# Mutations in a minibinder against SarZ

The target was the HTH-type transcriptional regulator SarZ.

Target sequence: MKDETSIKASAPELDDLLCFSLYSTSLAMNKLYRKLLKPLDITYSQYLVLVTLWEQDEQAVNAIGERLYLDSATLTPLLKRMEASDLVTRKRALQDERSVIVSLTQNAKEMEAKVASIMEKAKCAANMDMTEFKETKDKLEKLRDNLLKNM

Starting binder sequence: SRESAEREELRELLDDLDDPSNVDLAFEVLLAARRLSASELRARLRRSFVERGVPNAKHILSGVKAILESDPDIPDEILDVFEEVIFELNQ

A model of the two together, with the target as the first chain:
Amino acid sequence: MKDETSIKASAPELDDLLCFSLYSTSLAMNKLYRKLLKPLDITYSQYLVLVTLWEQDEQAVNAIGERLYLDSATLTPLLKRMEASDLVTRKRALQDERSVIVSLTQNAKEMEAKVASIMEKAKCAANMDMTEFKETKDKLEKLRDNLLKNM
Amino acid sequence: SRESAEREELRELLDDLDDPSNVDLAFEVLLAARRLSASELRARLRRSFVERGVPNAKHILSGVKAILESDPDIPDEILDVFEEVIFELNQ
Repeated sequence: MKDETSIKASAPELDDLLCFSLYSTSLAMNKLYRKLLKPLDITYSQYLVLVTLWEQDEQAVNAIGERLYLDSATLTPLLKRMEASDLVTRKRALQDERSVIVSLTQNAKEMEAKVASIMEKAKCAANMDMTEFKETKDKLEKLRDNLLKNM
Repeated sequence: SRESAEREELRELLDDLDDPSNVDLAFEVLLAARRLSASELRARLRRSFVERGVPNAKHILSGVKAILESDPDIPDEILDVFEEVIFELNQ
């Protein structure tokens, strides 16, 4: 009989992979938020930027990127499209021309009230009570931080 | 036309890149996303942007994705291809 290590050296199954669970959950979350945000005519990526700015307006692009775990190359086209849609303005900082400051428009400030139910609808779709929600969120954040630290 | 307006929008989204070929490439990607199946698109984008190492790849793909995300006619699986390729480029 082969030992246990020899048998387990074969390729793992997809359902045993934590990385695949995270990936497929992310795809499902994107689909959920696309549906929930459709009445507001904003994308999930735009929604995350707006949430960041509703917490603290007038942020540099790199600060938004650090908050969202995105680099400037990924963010710049997104922010430009948001500017064209009258959701944000972009201005170079006076003290550092390479620094671009992103600010909410009046339209975007008014939208904050319209998104109030989005998080509740997402919790309902995930079928989580508040304790499960907080525990899941905390575990995911700890995993992310550990992975980024050990790179 | 819609395509004319989208080409102009891509020019605006990518105007911080100094090579006009970036807009041409972005527009080719946009058109491909509307014609190809998800598996064909995945193969083409991986070949062009991951395997060949095109400069400004994340910028170009993010610009095209930003347009497609707002289009109700684009299937979820096409948007998933953009997520996958951009994720791979961040590895």

All structures and binding effects described here came from computation rather than measurement.

## Binder helices and connecting loops

The first variant combined L14K in binder helix 1 with G63A in helix 4. Neither original residue had assignable contacts, because the starting design could not be placed reliably on the target. Put simply, the pair was predicted to make the binder hold less tightly. Its placement was also uncertain, so contacts offered no explanation, and the starting design remained the running best.

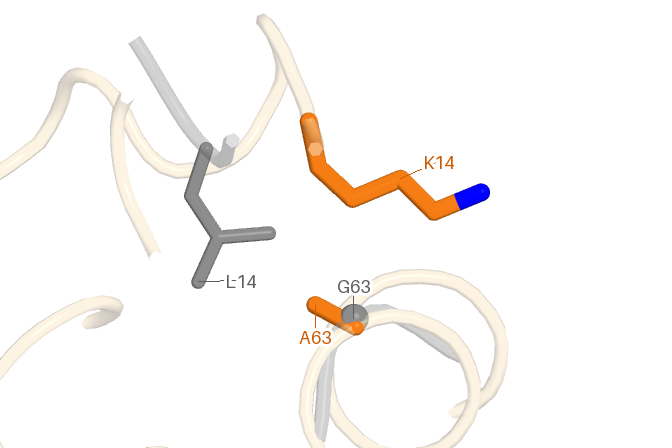
Binder mutations L14K and G63A, with old side chains gray and new ones orange; target residues, blue in close-ups, are too distant to appear here. Only one of the repeated predictions is pictured each time, with dashes for its possible hydrogen bonds; some don't hold up in repeat predictions, and the text doesn't count them.

G63I alone put a branched, hydrophobic side chain on the same helix 4 glycine. The computed effect on binding was unfavorable, and no dependable binding mode emerged. Both variants that enlarged Gly63 fared worse, which might reflect limited room there, although only this one isolated the position.

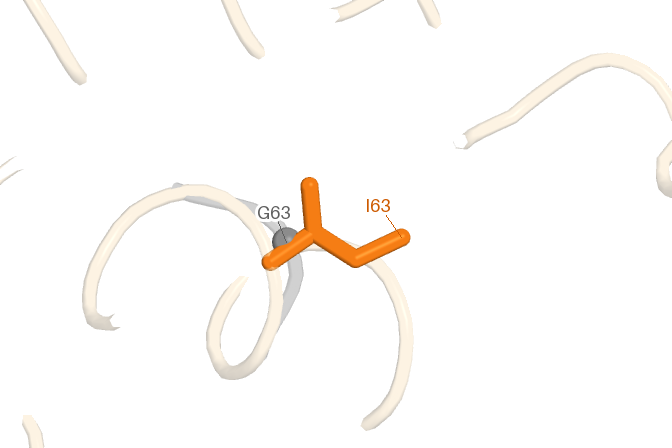
Binder mutation G63I, with no target residue near enough to be drawn.

I67D replaced a helix 4 isoleucine, whose target contacts were unknown, with aspartate. The variant was predicted to bind worse and was dropped. Its position on the target stayed unresolved; a charge at a hydrophobic site may have disturbed the binder's own packing.

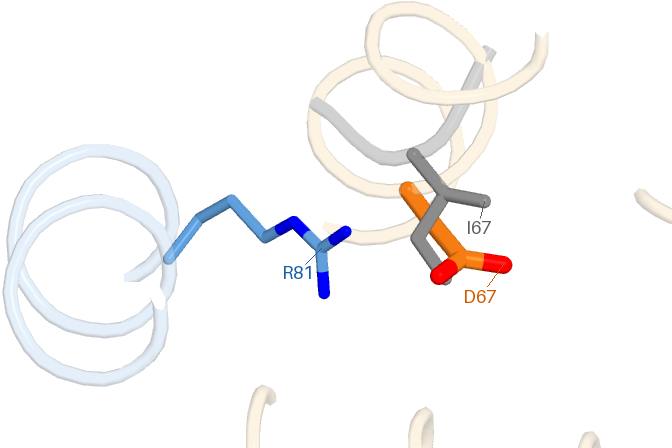
Binder mutation I67D, shown with target Arg81.

D16F and D71T removed two acidic side chains from binder loops, again without known partners. Relative to the running best, they weakened the modelled association. The complex remained ill defined, and neither mutation could be blamed individually.

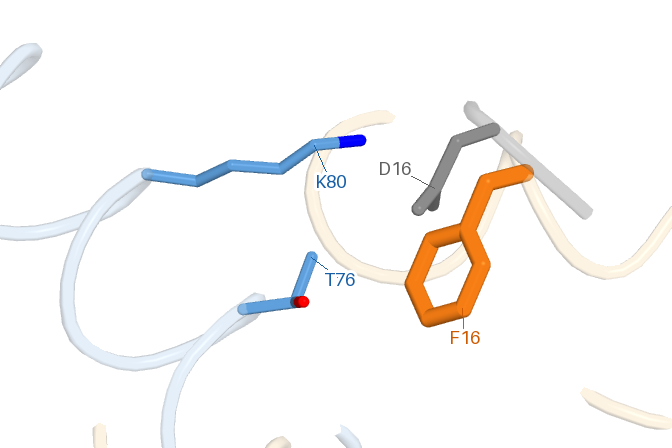
Binder mutation D16F, shown with target Thr76 and Lys80.

D15S, in a binder loop, was paired with N90Q, near the end of helix 5; neither original residue had an established contact. In the prediction, this mutant looked like a large improvement, and it became the running best. The binder now adopted a defined position. Its Ser15 hydrogen-bonded to target Lys80, while its Gln90 lay against target Leu70 and Asp71 and hydrogen-bonded to the Asp71 backbone and Thr74. Glutamine's extra methylene may have brought the amide within reach of these partners, but the two mutations were not tested separately.

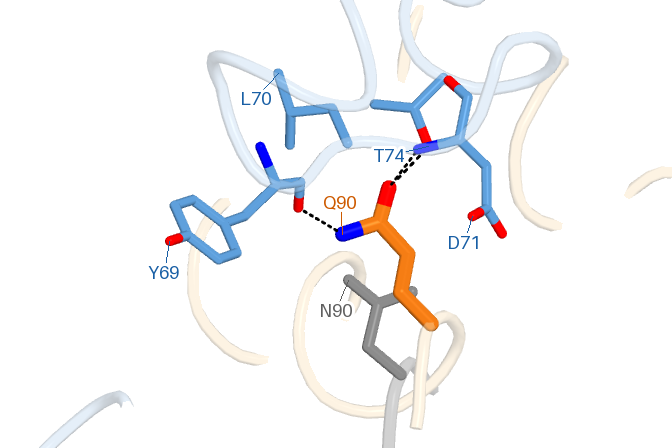
Binder mutation N90Q, shown with target Tyr69, Leu70, Asp71 and Thr74.

## Target Arg81 and the surrounding surface

E9W replaced a helix 1 glutamate that rested against target Arg81 and formed a salt bridge with it. The mutation was predicted to make the binder hold far less tightly and was rejected. The complex could no longer be modelled reliably, suggesting that an aromatic ring could not substitute for the charge pair.

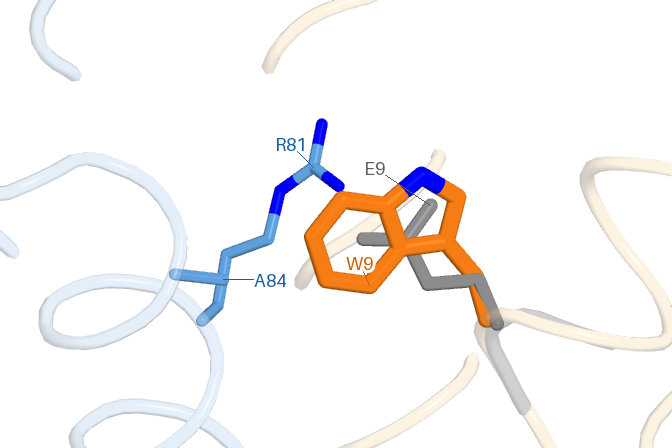
Binder mutation E9W, shown with target Arg81 and Ala84.

E69T shortened a helix 4 residue that contacted target Thr43 and hydrogen-bonded to Ser45. The computed effect was strongly unfavorable, so binder Glu69 was retained. No trustworthy placement remained. Threonine probably lacked the reach for this polar site, and its branching also suits a helix less well.

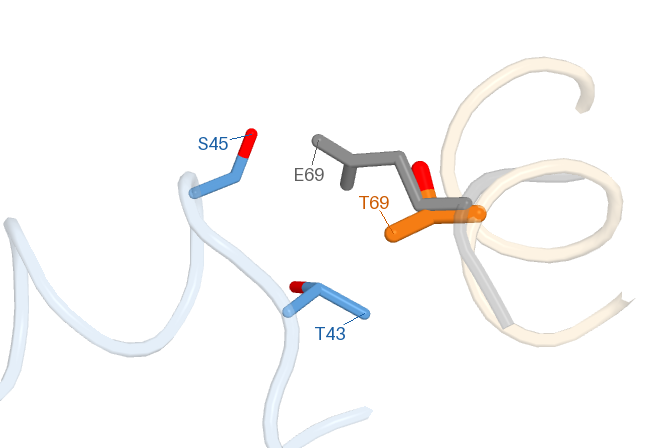
Binder mutation E69T, shown with target Thr43 and Ser45.

L14I altered a helix 1 leucine that grazed target Pro77, and the accompanying L79P altered a helix 5 leucine that lay against target Arg34. This variant was dropped, with much worse predicted binding and no clear binding mode. Proline could have distorted helix 5, but a contribution from L14I could not be excluded.

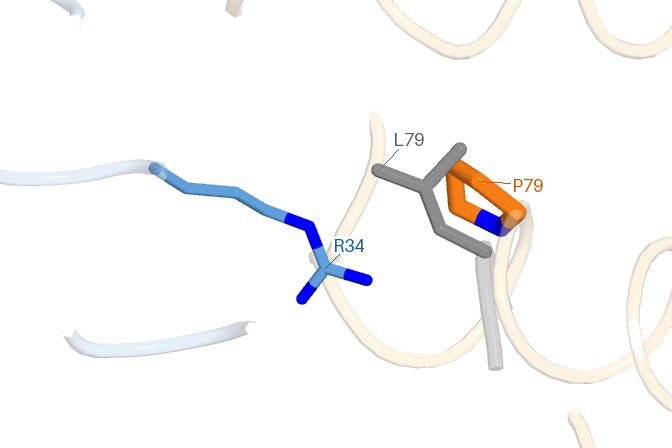
Binder mutation L79P, shown with target Arg34.

A66W enlarged a helix 4 alanine that touched target Arg81 and hydrogen-bonded to it through the binder backbone. Relative to the running best, it greatly weakened the predicted association and was discarded. The binder lost its defined position, plausibly because an indole ring was too large for a site where the backbone approached the target so closely.

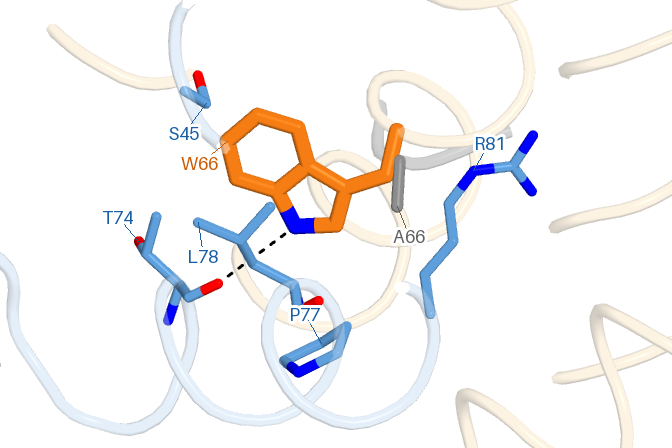
Binder mutation A66W, shown with target Ser45, Thr74, Pro77, Leu78 and Arg81.

S70Q and Q90L were introduced together. Binder Ser70, in helix 4, had hydrogen-bonded to target Arg81, and binder Gln90 to target Thr74 and the Asp71 backbone. The modelled mutant looked like a large step backward and was not kept. Its contacts could not be assigned. A leucine side chain cannot form hydrogen bonds, and glutamine might have been too long to replace serine, so either mutation could have been responsible.

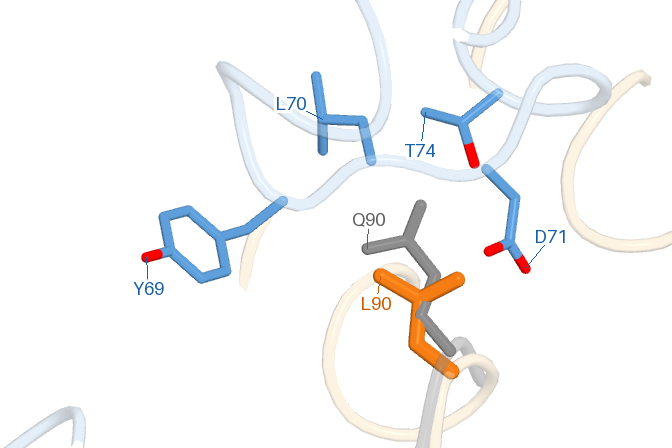
Binder mutation Q90L, shown with target Tyr69, Leu70, Asp71 and Thr74.

## The target surfaces around Ala73 and Leu27

H59E replaced a helix 4 histidine that sat against target Ala73 and Pro77. Put simply, it was predicted to make the binder hold more tightly, and it was carried forward. Binder Glu59 kept the Ala73 contact but lost that with Pro77, so the contacts did not explain the gain. A negative charge may have suited a target helix bearing Lys80 and Arg81.

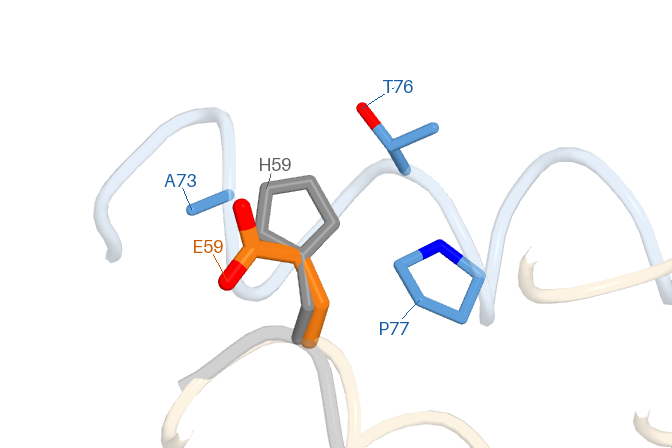
Binder mutation H59E, shown with target Ala73, Thr76 and Pro77.

D80Q neutralized and lengthened a helix 5 aspartate that touched target Leu27 and formed a salt bridge with Arg34. The computed effect on binding was strongly favorable, making this variant the running best. Binder Gln80 gave up the salt bridge and lay against target Tyr23 and Leu27.

Hydrogen bonds also appeared between binder Lys65 and target Ser45, binder Glu69 and the target Tyr44 backbone, and the binder Asp71 backbone and target Arg34. Meanwhile, binder Glu83 lost its hydrogen bond to target Asn30 and its salt bridge to Arg34, and binder Glu84 lost its hydrogen bond to target Tyr23. A neutral amide probably suited the hydrophobic patch better than a carboxylate and let the binder settle differently across the site.

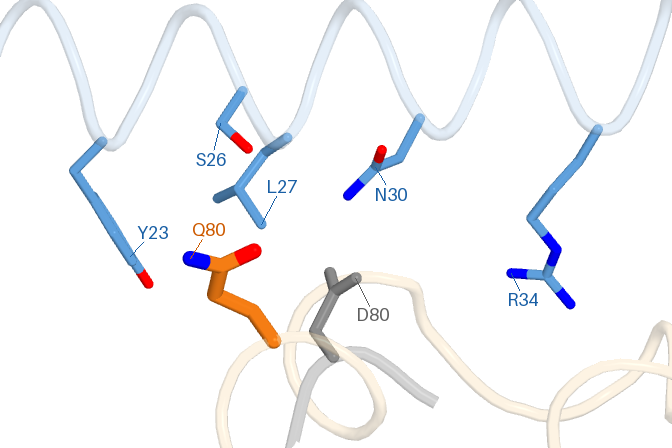
Binder mutation D80Q, shown with target Tyr23, Ser26, Leu27, Asn30 and Arg34.

Q90K changed the helix 5 glutamine, which by then hydrogen-bonded to target Thr74 and the backbones of Tyr69 and Asp71. Relative to the running best, it weakened the predicted association, so glutamine stayed. Binder Lys90 preserved the Tyr69 bond and the packing against target Leu70 and Asp71, but lost the bonds to Asp71 and Thr74. The site seemed to favor a side chain that both donates and accepts hydrogen bonds, whereas lysine only donates.

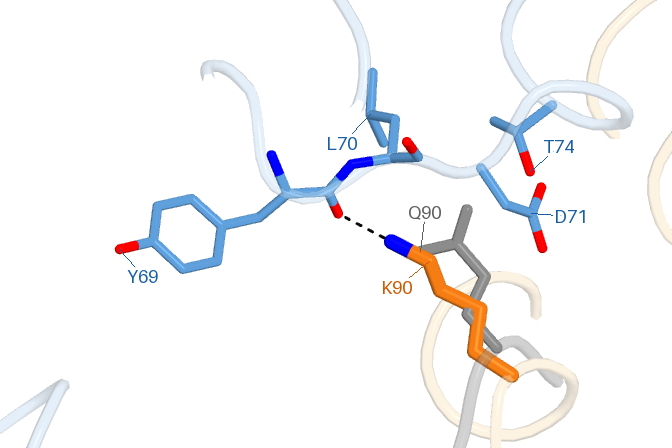
Binder mutation Q90K, shown with target Tyr69, Leu70, Asp71 and Thr74.

K58S shortened a helix 4 lysine that formed a salt bridge with target Asp71 and touched Ala73. The prediction amounted to a wash, and the mutation was not adopted. Binder Ser58 only brushed target Asp71, Ala73 and Thr74, while binder Glu59 gained contact with target Pro77. That contact may have compensated, or the salt bridge may have contributed little.

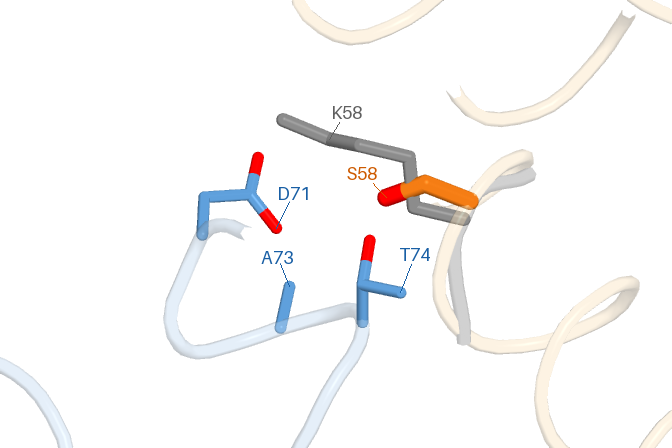
Binder mutation K58S, shown with target Asp71, Ala73 and Thr74.

E83Q removed the charge from a helix 5 residue that now made only marginal contact with target Asn30. The binder was predicted to hold about as tightly as before, leaving the running best unchanged. Binder Gln83 had no persistent partner, although binder Gln91 gained contact with target Met151. Position 83 had apparently become peripheral.

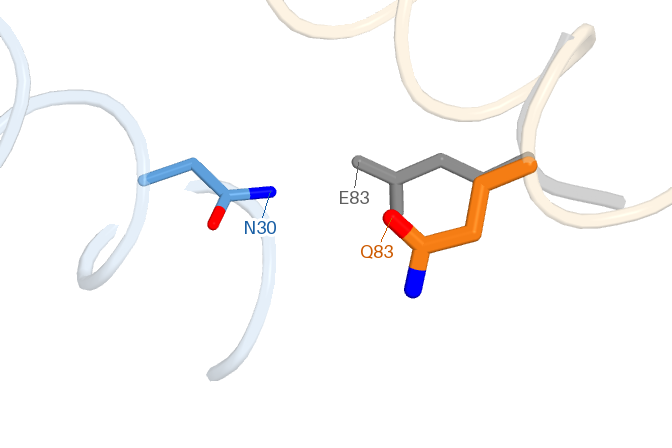
Binder mutation E83Q, shown with target Asn30.

## Side chains along binder helices 4 and 5

A66V added two methyl groups to the helix 4 alanine whose backbone hydrogen-bonded to target Arg81. The computed effect was neutral, and alanine was retained. Binder Val66 kept that bond and nestled against target Pro77, Leu78 and Arg81. Binder Leu13 also reached target Pro77, and binder Gln80 hydrogen-bonded to target Ser26. Together with A66W, this suggested room for a modest side chain but not a bulky one, with no net reward for filling it.

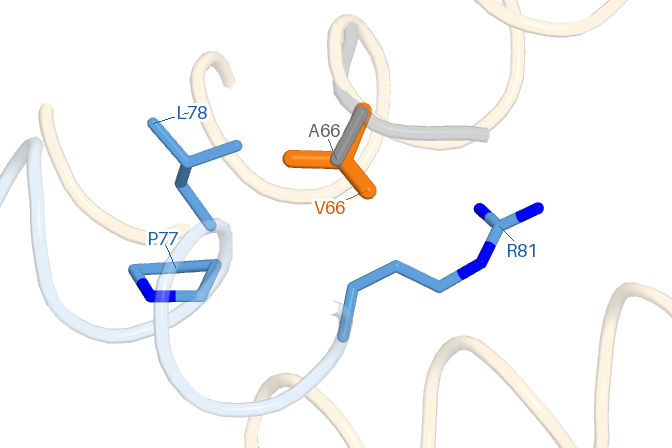
Binder mutation A66V, shown with target Pro77, Leu78 and Arg81.

K65F replaced the helix 4 lysine that hydrogen-bonded to target Ser45. The variant showed neither gain nor loss in predicted binding and was set aside. Binder Phe65 made only glancing contact with Ser45, while binder Glu69 gained a hydrogen bond to target Thr43, which may have offset the lost bond.

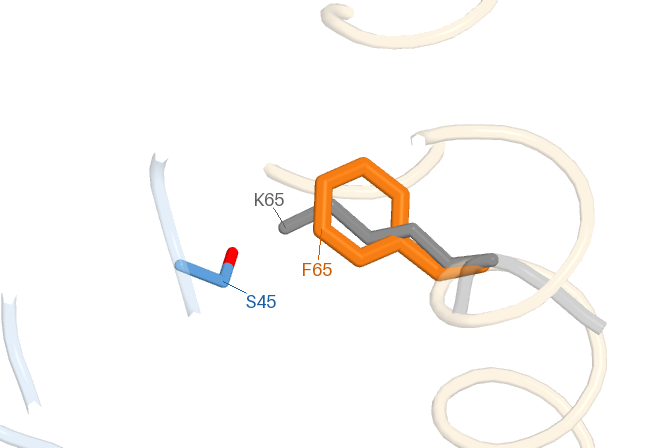
Binder mutation K65F, shown with target Ser45.

F87W enlarged a helix 5 aromatic residue that had no consistent target contact. Relative to the running best, it left the modelled association essentially unaltered and was not carried forward. Binder Trp87 reached target Leu148, a contact perhaps too peripheral to matter.

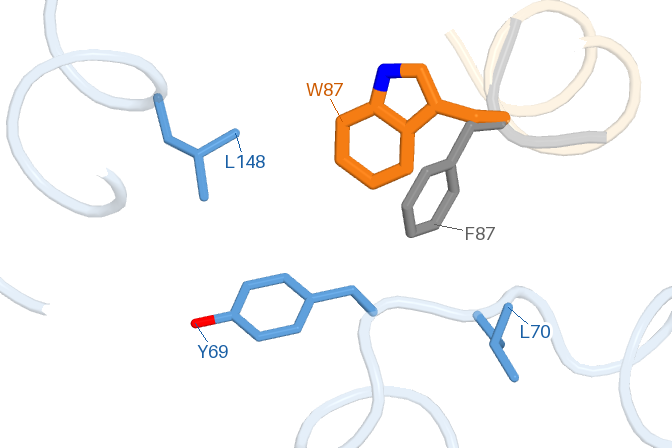
Binder mutation F87W, shown with target Tyr69, Leu70 and Leu148.

## The interface as a whole

The best design overall carried D15S, H59E, D80Q and N90Q. It was predicted to bind far better than the starting design, through a confidently modelled interface.

Final binder sequence: SRESAEREELRELLSDLDDPSNVDLAFEVLLAARRLSASELRARLRRSFVERGVPNAKEILSGVKAILESDPDIPDEILQVFEEVIFELQQ

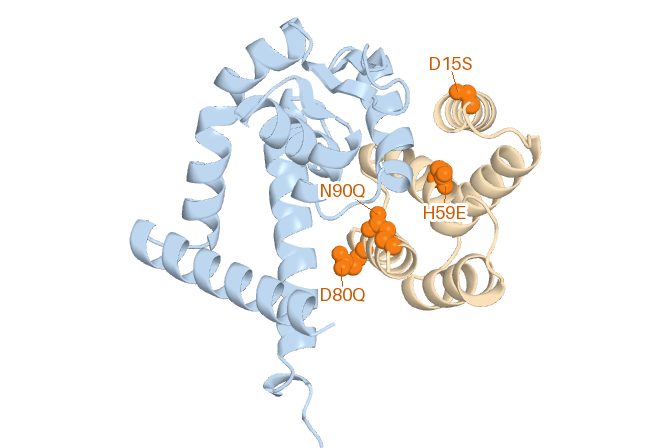
The final complex, with the target pale blue, the binder pale orange and side chains that differ from the start as orange spheres.

The predictions favored a largely polar interface built from side chains of suitable length. Target Lys80 and Arg81 were met by acids and small hydroxyl groups: binder Glu9, Ser15, Asp16 and Ser70, with Leu13 packed alongside. On binder helix 4, the preferred residues were glutamate at 69 to reach target Thr43, Tyr44 and Ser45, glutamate over histidine at 59, and alanine or valine at 66. On helix 5, they were glutamine at 80, against target Tyr23 and Leu27, and glutamine at 90, bonded to the target's Tyr69–Asp71 loop and Thr74. Target Arg34 was held by binder Asp76, Leu79 and the backbone of the preceding loop.

Binder positions 58, 65, 83 and 87 tolerated the mutations tried, and added contacts alone did not ensure better predicted binding. The predictions disfavored tryptophan at binder positions 9 and 66, threonine at 69 and lysine at 90, as well as isoleucine at 63 and aspartate at 67 in the starting design. Proline at 79 and leucine at 90 also appeared best avoided, although each was tested only alongside another mutation.